# Fitting a nanobody to the backbone and charges of a DUF2171 protein

A surface of small residues offers a binder little to grip. This site, on a DUF2171 domain-containing protein from Planctomycetales, ran from an N-terminal loop through a short helix onto strands, mixing glycines and accessible backbone with aliphatic and charged side chains. A nanobody had to cover the nonpolar parts while giving partners to any polar groups it took out of water.

Target: MSEPATNAHSIQGLVGDEVVIDMGTPFVAIGTLIDVRDDYLVLEAADLHDLRDTATTREKYVLDSHNHGVRPNRRQVWISRDQTVAVSRLADVVRD

Starting nanobody: EVQLVESGGGLVQAGGSLRLSCVASGISIKNHKLAWYRQPPGNERDWVATIRGDRTYYADSVKGRFTVSRDNAKNTLYLQMNSLEPEDTATYYCWDANVDIWGQGTLVTVSS

This is the structural model for those sequences.
């Protein structure tokens, strides 16, 4: 199997997909990745979720979003790349 | 065999326009996520534009100048490039995200 030699498997290849952004803060963001800039990831139709304000866990919140879709609280949000720990595709969340 | 073939590249003066085509064979591109990338001489391949469903997304450097579209009847992805600048000089590649296949590329040279 040959690996793509390009940015297709980089964060730019996630443009157009719903993504989970795990941050180094108590926030997690889920939304459609619409742009990748040097300092920011730009999400549209996003939920910016503060884990301190809910009874759910990070894992349960992400699973619920995978199963039921995103309920946005931001039309657009710019997430600092410095605050980003991980970016993954919402469709790739493991259910088992 | 699944293939993507780009065409429409060439030499154009700054301020000019070109339309690139990417014809798919062996698969239907309907409902696929498709993208254009470009590789400037001596540089890495950079993302240009993505189309998924009826939504389009653009790198900041090409917003307002480039338009990605598809024609499902012709199984073809397009990139309309207007107001071209010398910095747009690159080999342009199409990518189908659903099957992870690239075209061979088409060279665009923008002269000042």
């Amino acid at each position: 199997m040959s690996e793509p030699a390009t940015n297709a498997h980089s964060i730019q290849g996630l443009v157009g997909d719903e993504v989970v952004i795990d941050m180094g803060t108590p926030f997690v963001a889920i939304g459609t990745l619409i742009d990748v800039r040097d300092d920011y990831l730009v999400l549209e139709a996003a939920d910016l979720h503060d884990l301190r304000d809910t009874a759910t866990t990070r894992e349960k919140y992400v699973l619920d979003s995978h199963n039921h879709g995103v309920r946005p609280n931001r039309r657009q949000v710019w997430i600092s790349r410095d605050q980003t720990v991980a970016v993954s595709r919402l469709a790739d969340v493991v259910r088992d | 065999e699944v293939q993507l073939v780009e065409s429409g590249g060439g030499l154009v003066q700054a301020g000019g326009s070109l339309r690139l085509s990417c014809v798919a064979s062996g698969i239907s591109i309907k409902n696929h996520k498709l993208a254009w990338y470009r590789q400037p001489p001596g540089n890495e391949r950079d993302w240009v534009a993505t189309i998924r469903g009826d939504r389009t997304y653009y790198a900041d450097s090409v917003k307002g100048r480039f338009t990605v579209s598809r024609d499902n009847a012709k199984n073809t992805l397009y990139l309309q490039m207007n107001s071209l600048e010398p910095e747009d000089t690159a080999t342009y590649y199409c990518w189908d995200a659903n099957v992870d296949i690239w075209g061979q590329g088409t060279l665009v040279t923008v002269s000042s």

All structures and binding outcomes here were predicted by computation, and none came from an assay. Numbering is sequential along each chain and follows no antibody scheme. Every swap was made in the best nanobody so far, called the template.

## Variant 1

K33→H + W95→Y was expected to hurt badly. In the template, K33 of CDR1 hydrogen-bonded to the backbone of target G13 and V15 and formed a salt bridge with target D17, while W95 of CDR3 lay against target A8 and G13. The variant could not be placed reliably. Shorter, mostly neutral histidine probably could not replace lysine, though the smaller ring at 95 may also have mattered.

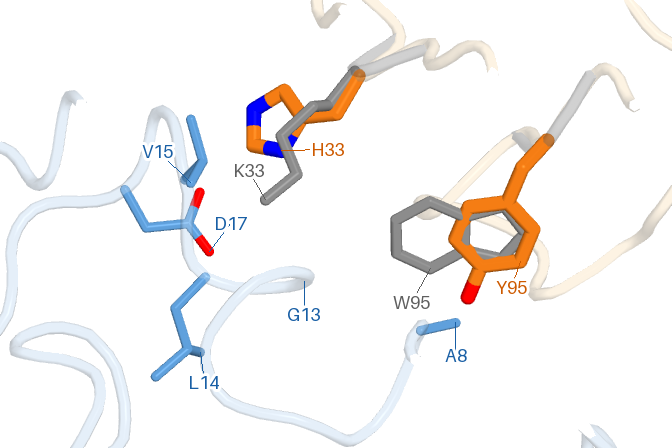
K33→H + W95→Y overlaid on the template's pose, with old side chains gray, new ones orange, and target A8, G13, V15 and D17 blue. Each close-up shows one of several predicted models, with close polar atoms joined by dashes; a bond that most other predictions lack is treated as absent in the text.

## Variant 2

R55→D + Y57→L, both in CDR2, was also expected to hurt greatly. R55 had paired with target E44, and Y57 had covered target V15, G16 and I34. No dependable pose emerged, but aspartate could have repelled E44, and leucine lacked the ring's broad face.

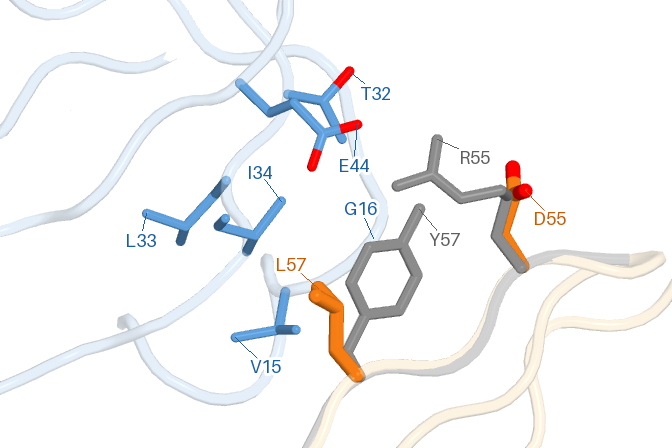
R55→D + Y57→L overlaid on the template's pose near target V15, G16, I34 and E44.

## Variant 3

R52→Y + R55→H was expected to make little difference, and the template stayed. R52 of CDR2 had bonded to the target's G16 backbone and D17 carboxylate, whereas tyrosine simply rested on G16. H55 kept no steady contact, and binder W102 left target T6. Two salt bridges thus went without evident cost, perhaps offset by the new packing.

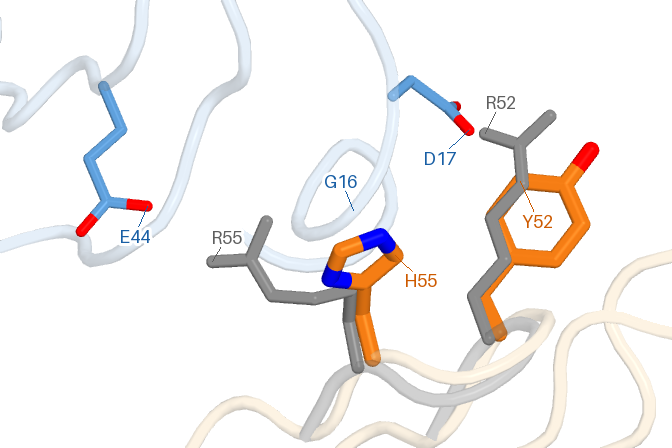
R52→Y + R55→H beside target G16, D17 and E44.

## Variant 4

K33→V + D100→L was expected to hurt severely, and gave no trustworthy pose. Valine could supply none of K33's polar bonds, nor could leucine reproduce the hydrogen bond from D100, in CDR3, to target H9.

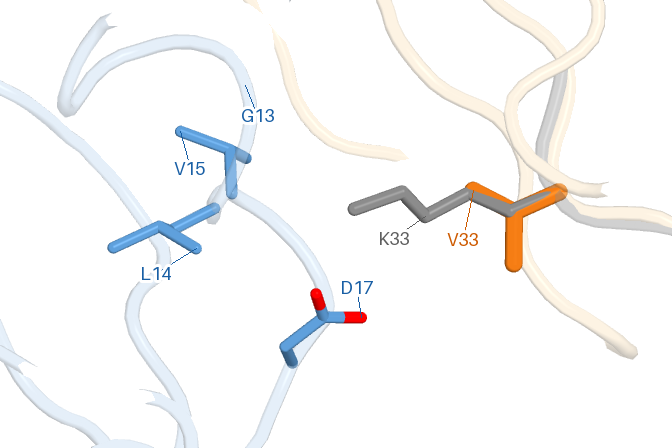
K33→V overlaid on the template's pose near target G13, V15 and D17.

## Variant 5

Heavy harm was likewise expected from K33→L + D100→G. The binding geometry was unresolved, but the same polar groups were gone. Leucine's greater length apparently did not make up for them.

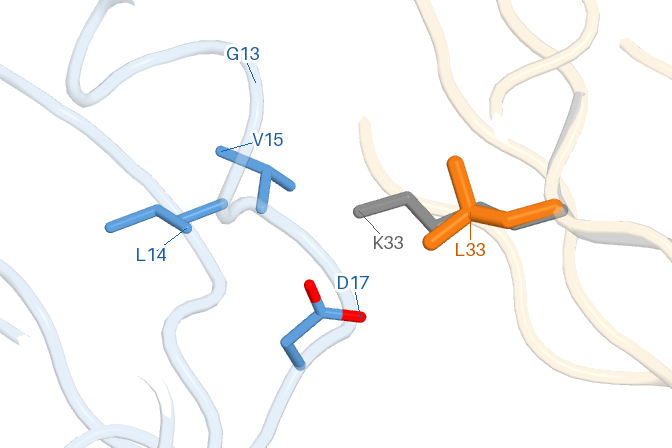
K33→L overlaid on the template's pose near target G13, V15 and D17.

## Variant 6

R52→K + Y57→F was expected to help, and became the template. K52 kept arginine's bonds to target G16 and D17 and also packed against G16. F57 covered target V15, G16 and I34 as tyrosine had, so the hydroxyl seemed unnecessary on this nonpolar patch. Either swap could have supplied the gain, which came although binder K33 now sat near the like charge of target R89 and binder W102 left target T6.

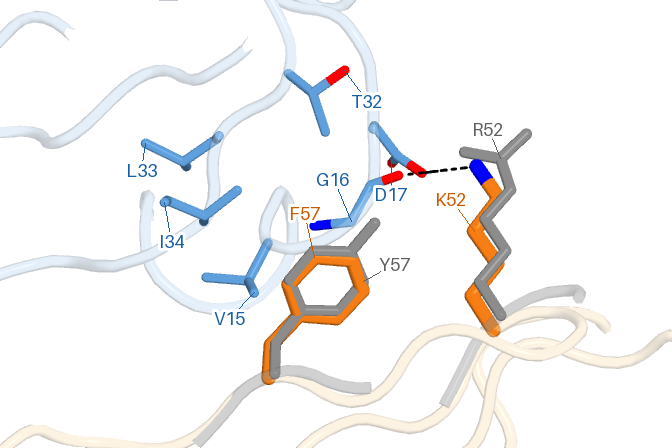
R52→K + Y57→F beside target V15, G16, D17 and I34.

## Variant 7

K33→R + F57→L was expected to hurt sharply, and no reliable complex formed in the model. Arginine preserved the charge, but its wide guanidinium may have fitted poorly against the backbone of target G13 and V15. Losing the ring at 57 could equally have been responsible.

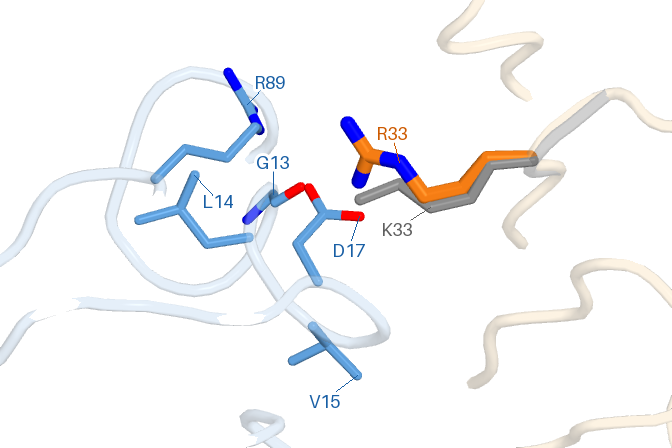
K33→R overlaid on the template's pose near target G13, V15, D17 and R89.

## Variant 8

Y58→P + I101→K was expected to help, and both swaps joined K52 and F57 in the template. Position 58 in CDR2 only grazed target D35 before and after, and 101 in CDR3 had no steady partner either way. Binder K63 lost its salt bridge to D35. The contacts did not explain the improvement.

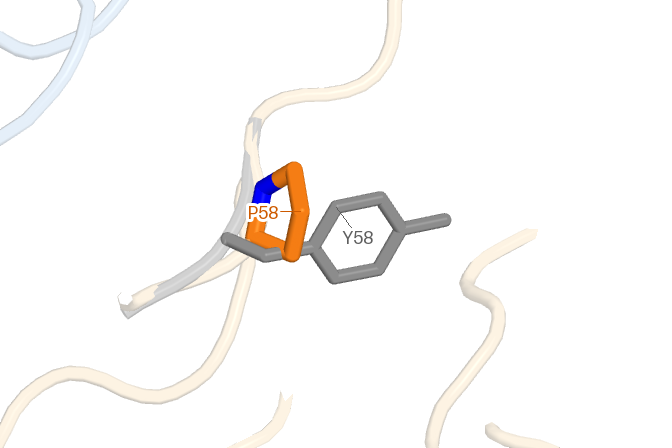
Y58→P, with no target residue near enough to draw.

## Variant 9

F57→T + P58→V was expected to do serious harm. The pose was uncertain, but threonine was probably too small to span target V15, G16 and I34 as F57 had. P58 had only brushed target D35, though replacing it could have altered the backbone.

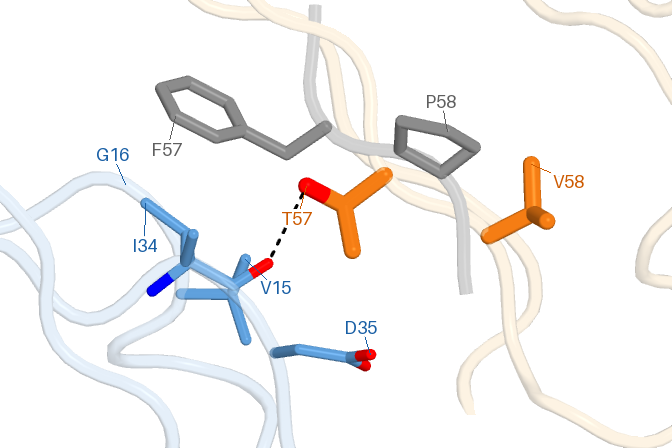
F57→T + P58→V beside target V15, G16, I34 and D35.

## Variant 10

K52→Q + D100→E was expected to hurt greatly. Glutamine kept the hydrogen bond to target G16 but lost the packing there and the salt bridge to target D17. E100 merely skimmed target H9, which D100 had both bonded to and leaned on. Binder D46 and W95 lost contact with target Q12 and G13 respectively, while binder W102 regained target T6. Since variant 3 had tolerated a neutral residue at 52, lost charge alone seemed an incomplete explanation.

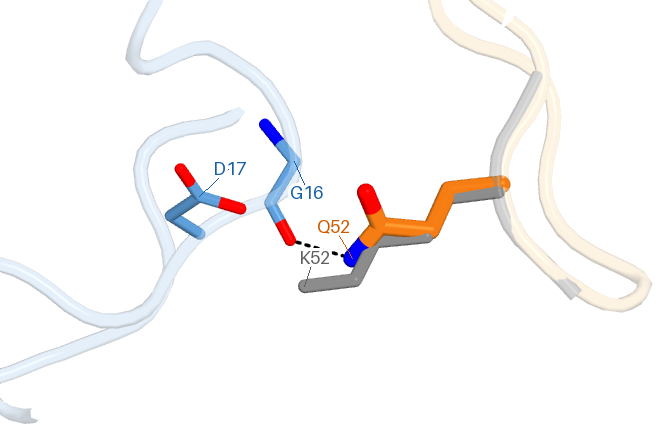
K52→Q beside target G16 and D17.

## Variant 11

A59→N + W95→I was expected to hurt, though less drastically. In CDR2, A59 had brushed target D35, and asparagine added only a glancing contact with target Q12. Isoleucine lost tryptophan's packing on target A8 and G13. That was the likelier cause, since such small residues may need a large partner to reach them.

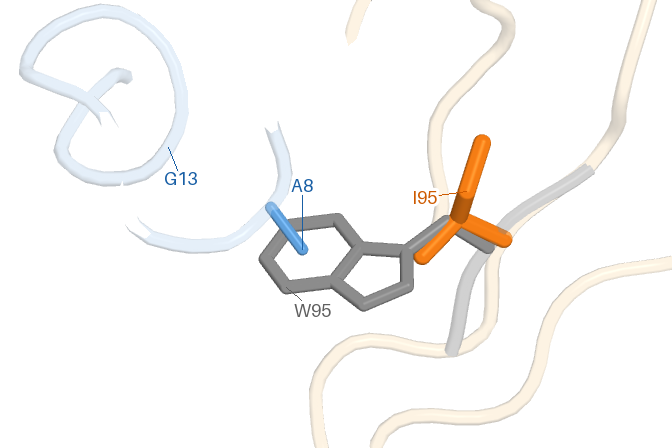
W95→I beside target A8 and G13.

## Variant 12

T50→Y + R55→M was expected to hurt badly, and left the pose undetermined. T50 in CDR2 had lightly touched target V15, so tyrosine may have crowded the interface. Methionine could not form R55's salt bridge to target E44, although variant 3 had managed without it.

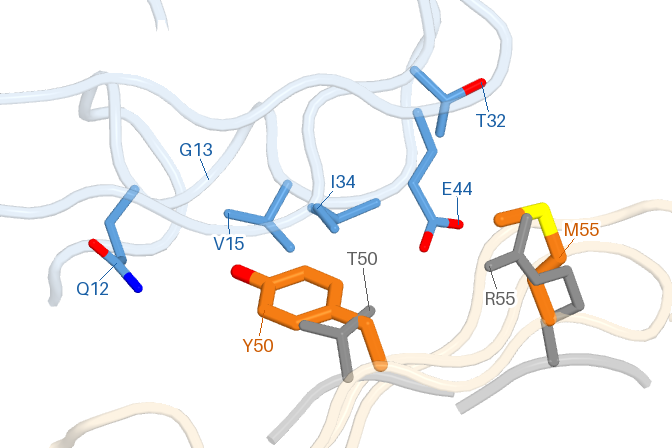
T50→Y + R55→M beside target Q12, V15, I34 and E44.

## Variant 13

Severe harm was expected from R55→Y + F57→L, which found no convincing placement. It removed both the charge facing target E44 and the ring over target V15, G16 and I34. Earlier variants made the ring the stronger suspect.

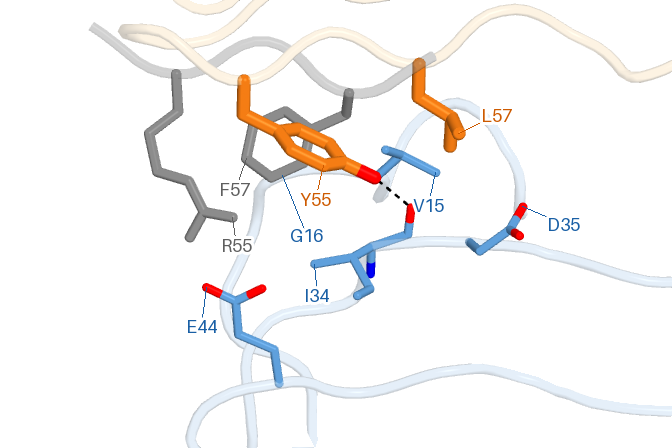
R55→Y + F57→L beside target V15, G16, I34 and E44.

## Variant 14

K52→R + F57→S was expected to hurt greatly, again without a dependable pose. Arginine had already bonded to target G16 and D17 in the starting design, which suggested that the trouble lay in offering small, polar serine to the nonpolar patch.

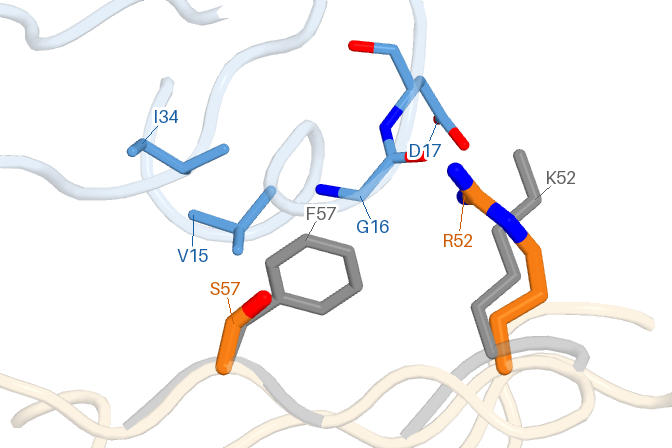
K52→R + F57→S overlaid on the template's pose near target V15, G16, D17 and I34.

## Variant 15

K33→M + K52→Y was expected to hurt severely. The complex could not be modelled with confidence, but both lysines that had paired with target D17 were gone. Tyrosine at 52 had been tolerated in variant 3, so suspicion fell on methionine, similar to lysine in shape but lacking its ammonium group.

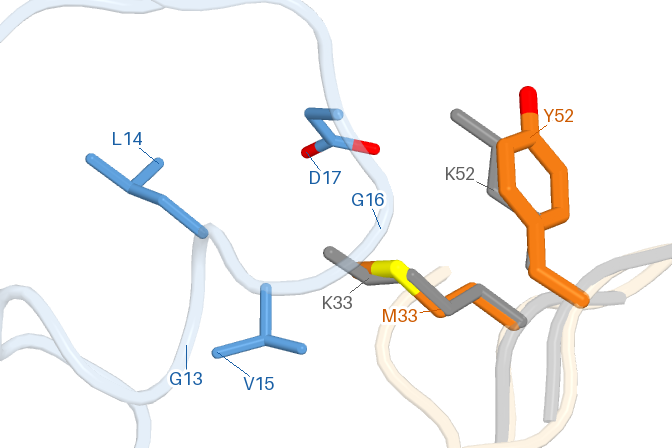
K33→M + K52→Y overlaid on the template's pose near target G13, V15, G16 and D17.

## Variant 16

R55→K + F57→L was expected to do great harm, and its pose was unreliable. A positive charge remained available for target E44, which again pointed to leucine as a poor substitute for the ring.

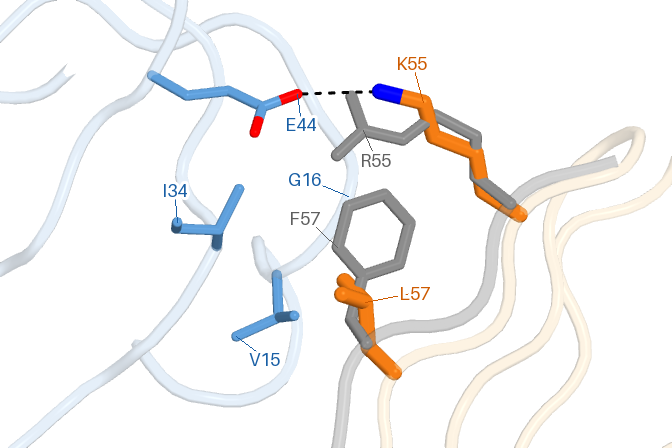
R55→K + F57→L beside target V15, G16, I34 and E44.

## Variant 17

T50→H + W95→L was expected to hurt badly. H50 pressed on target V15, which threonine had only grazed, but L95 scarcely reached target A8 and lost target G13. Hydrogen bonds from binder R45 and D46 to target N7 and Q12 disappeared, as did K52's packing on target G16, while R45 picked up target T6. Adding bulk at one spot and removing it at another may have shifted the whole nanobody.

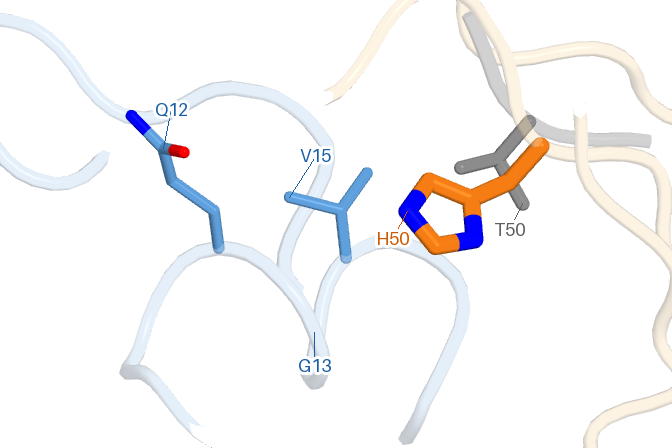
T50→H beside target Q12, G13 and V15.

## What this target wanted

The best design was variant 8, carrying R52→K + Y57→F + Y58→P + I101→K. It was predicted to bind far better than the start, with moderate confidence in the modelled interface.

Final nanobody: EVQLVESGGGLVQAGGSLRLSCVASGISIKNHKLAWYRQPPGNERDWVATIKGDRTFPADSVKGRFTVSRDNAKNTLYLQMNSLEPEDTATYYCWDANVDKWGQGTLVTVSS

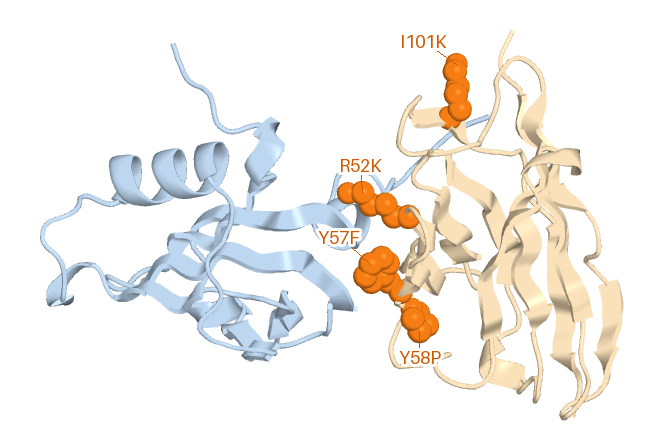
The final complex, with the target pale blue, the binder pale orange and the changed side chains as orange spheres.

Because swaps always came in pairs, preferences at single positions remained inferences. The predictions most consistently favored lysine at binder position 33, serving the target's G13 and V15 backbone and its D17 carboxylate, and an aromatic ring at 57 over target V15, G16 and I34. They also favored tryptophan at 95 against target A8 and G13, aspartate at 100 beside target H9, and a small residue at 50. Binder K52 and R55 matched target D17 and E44, although those charges appeared more negotiable. The untested framework residues Y37, R45, D46, W47, D60 and W102 extended the interface.

The predictions argued against replacing K33, even with arginine, against aliphatic or small polar residues at 57, and against shrinking 95 or enlarging 50. Overall, they favored broad rings over the target's small residues and a well-placed ammonium group against its backbone.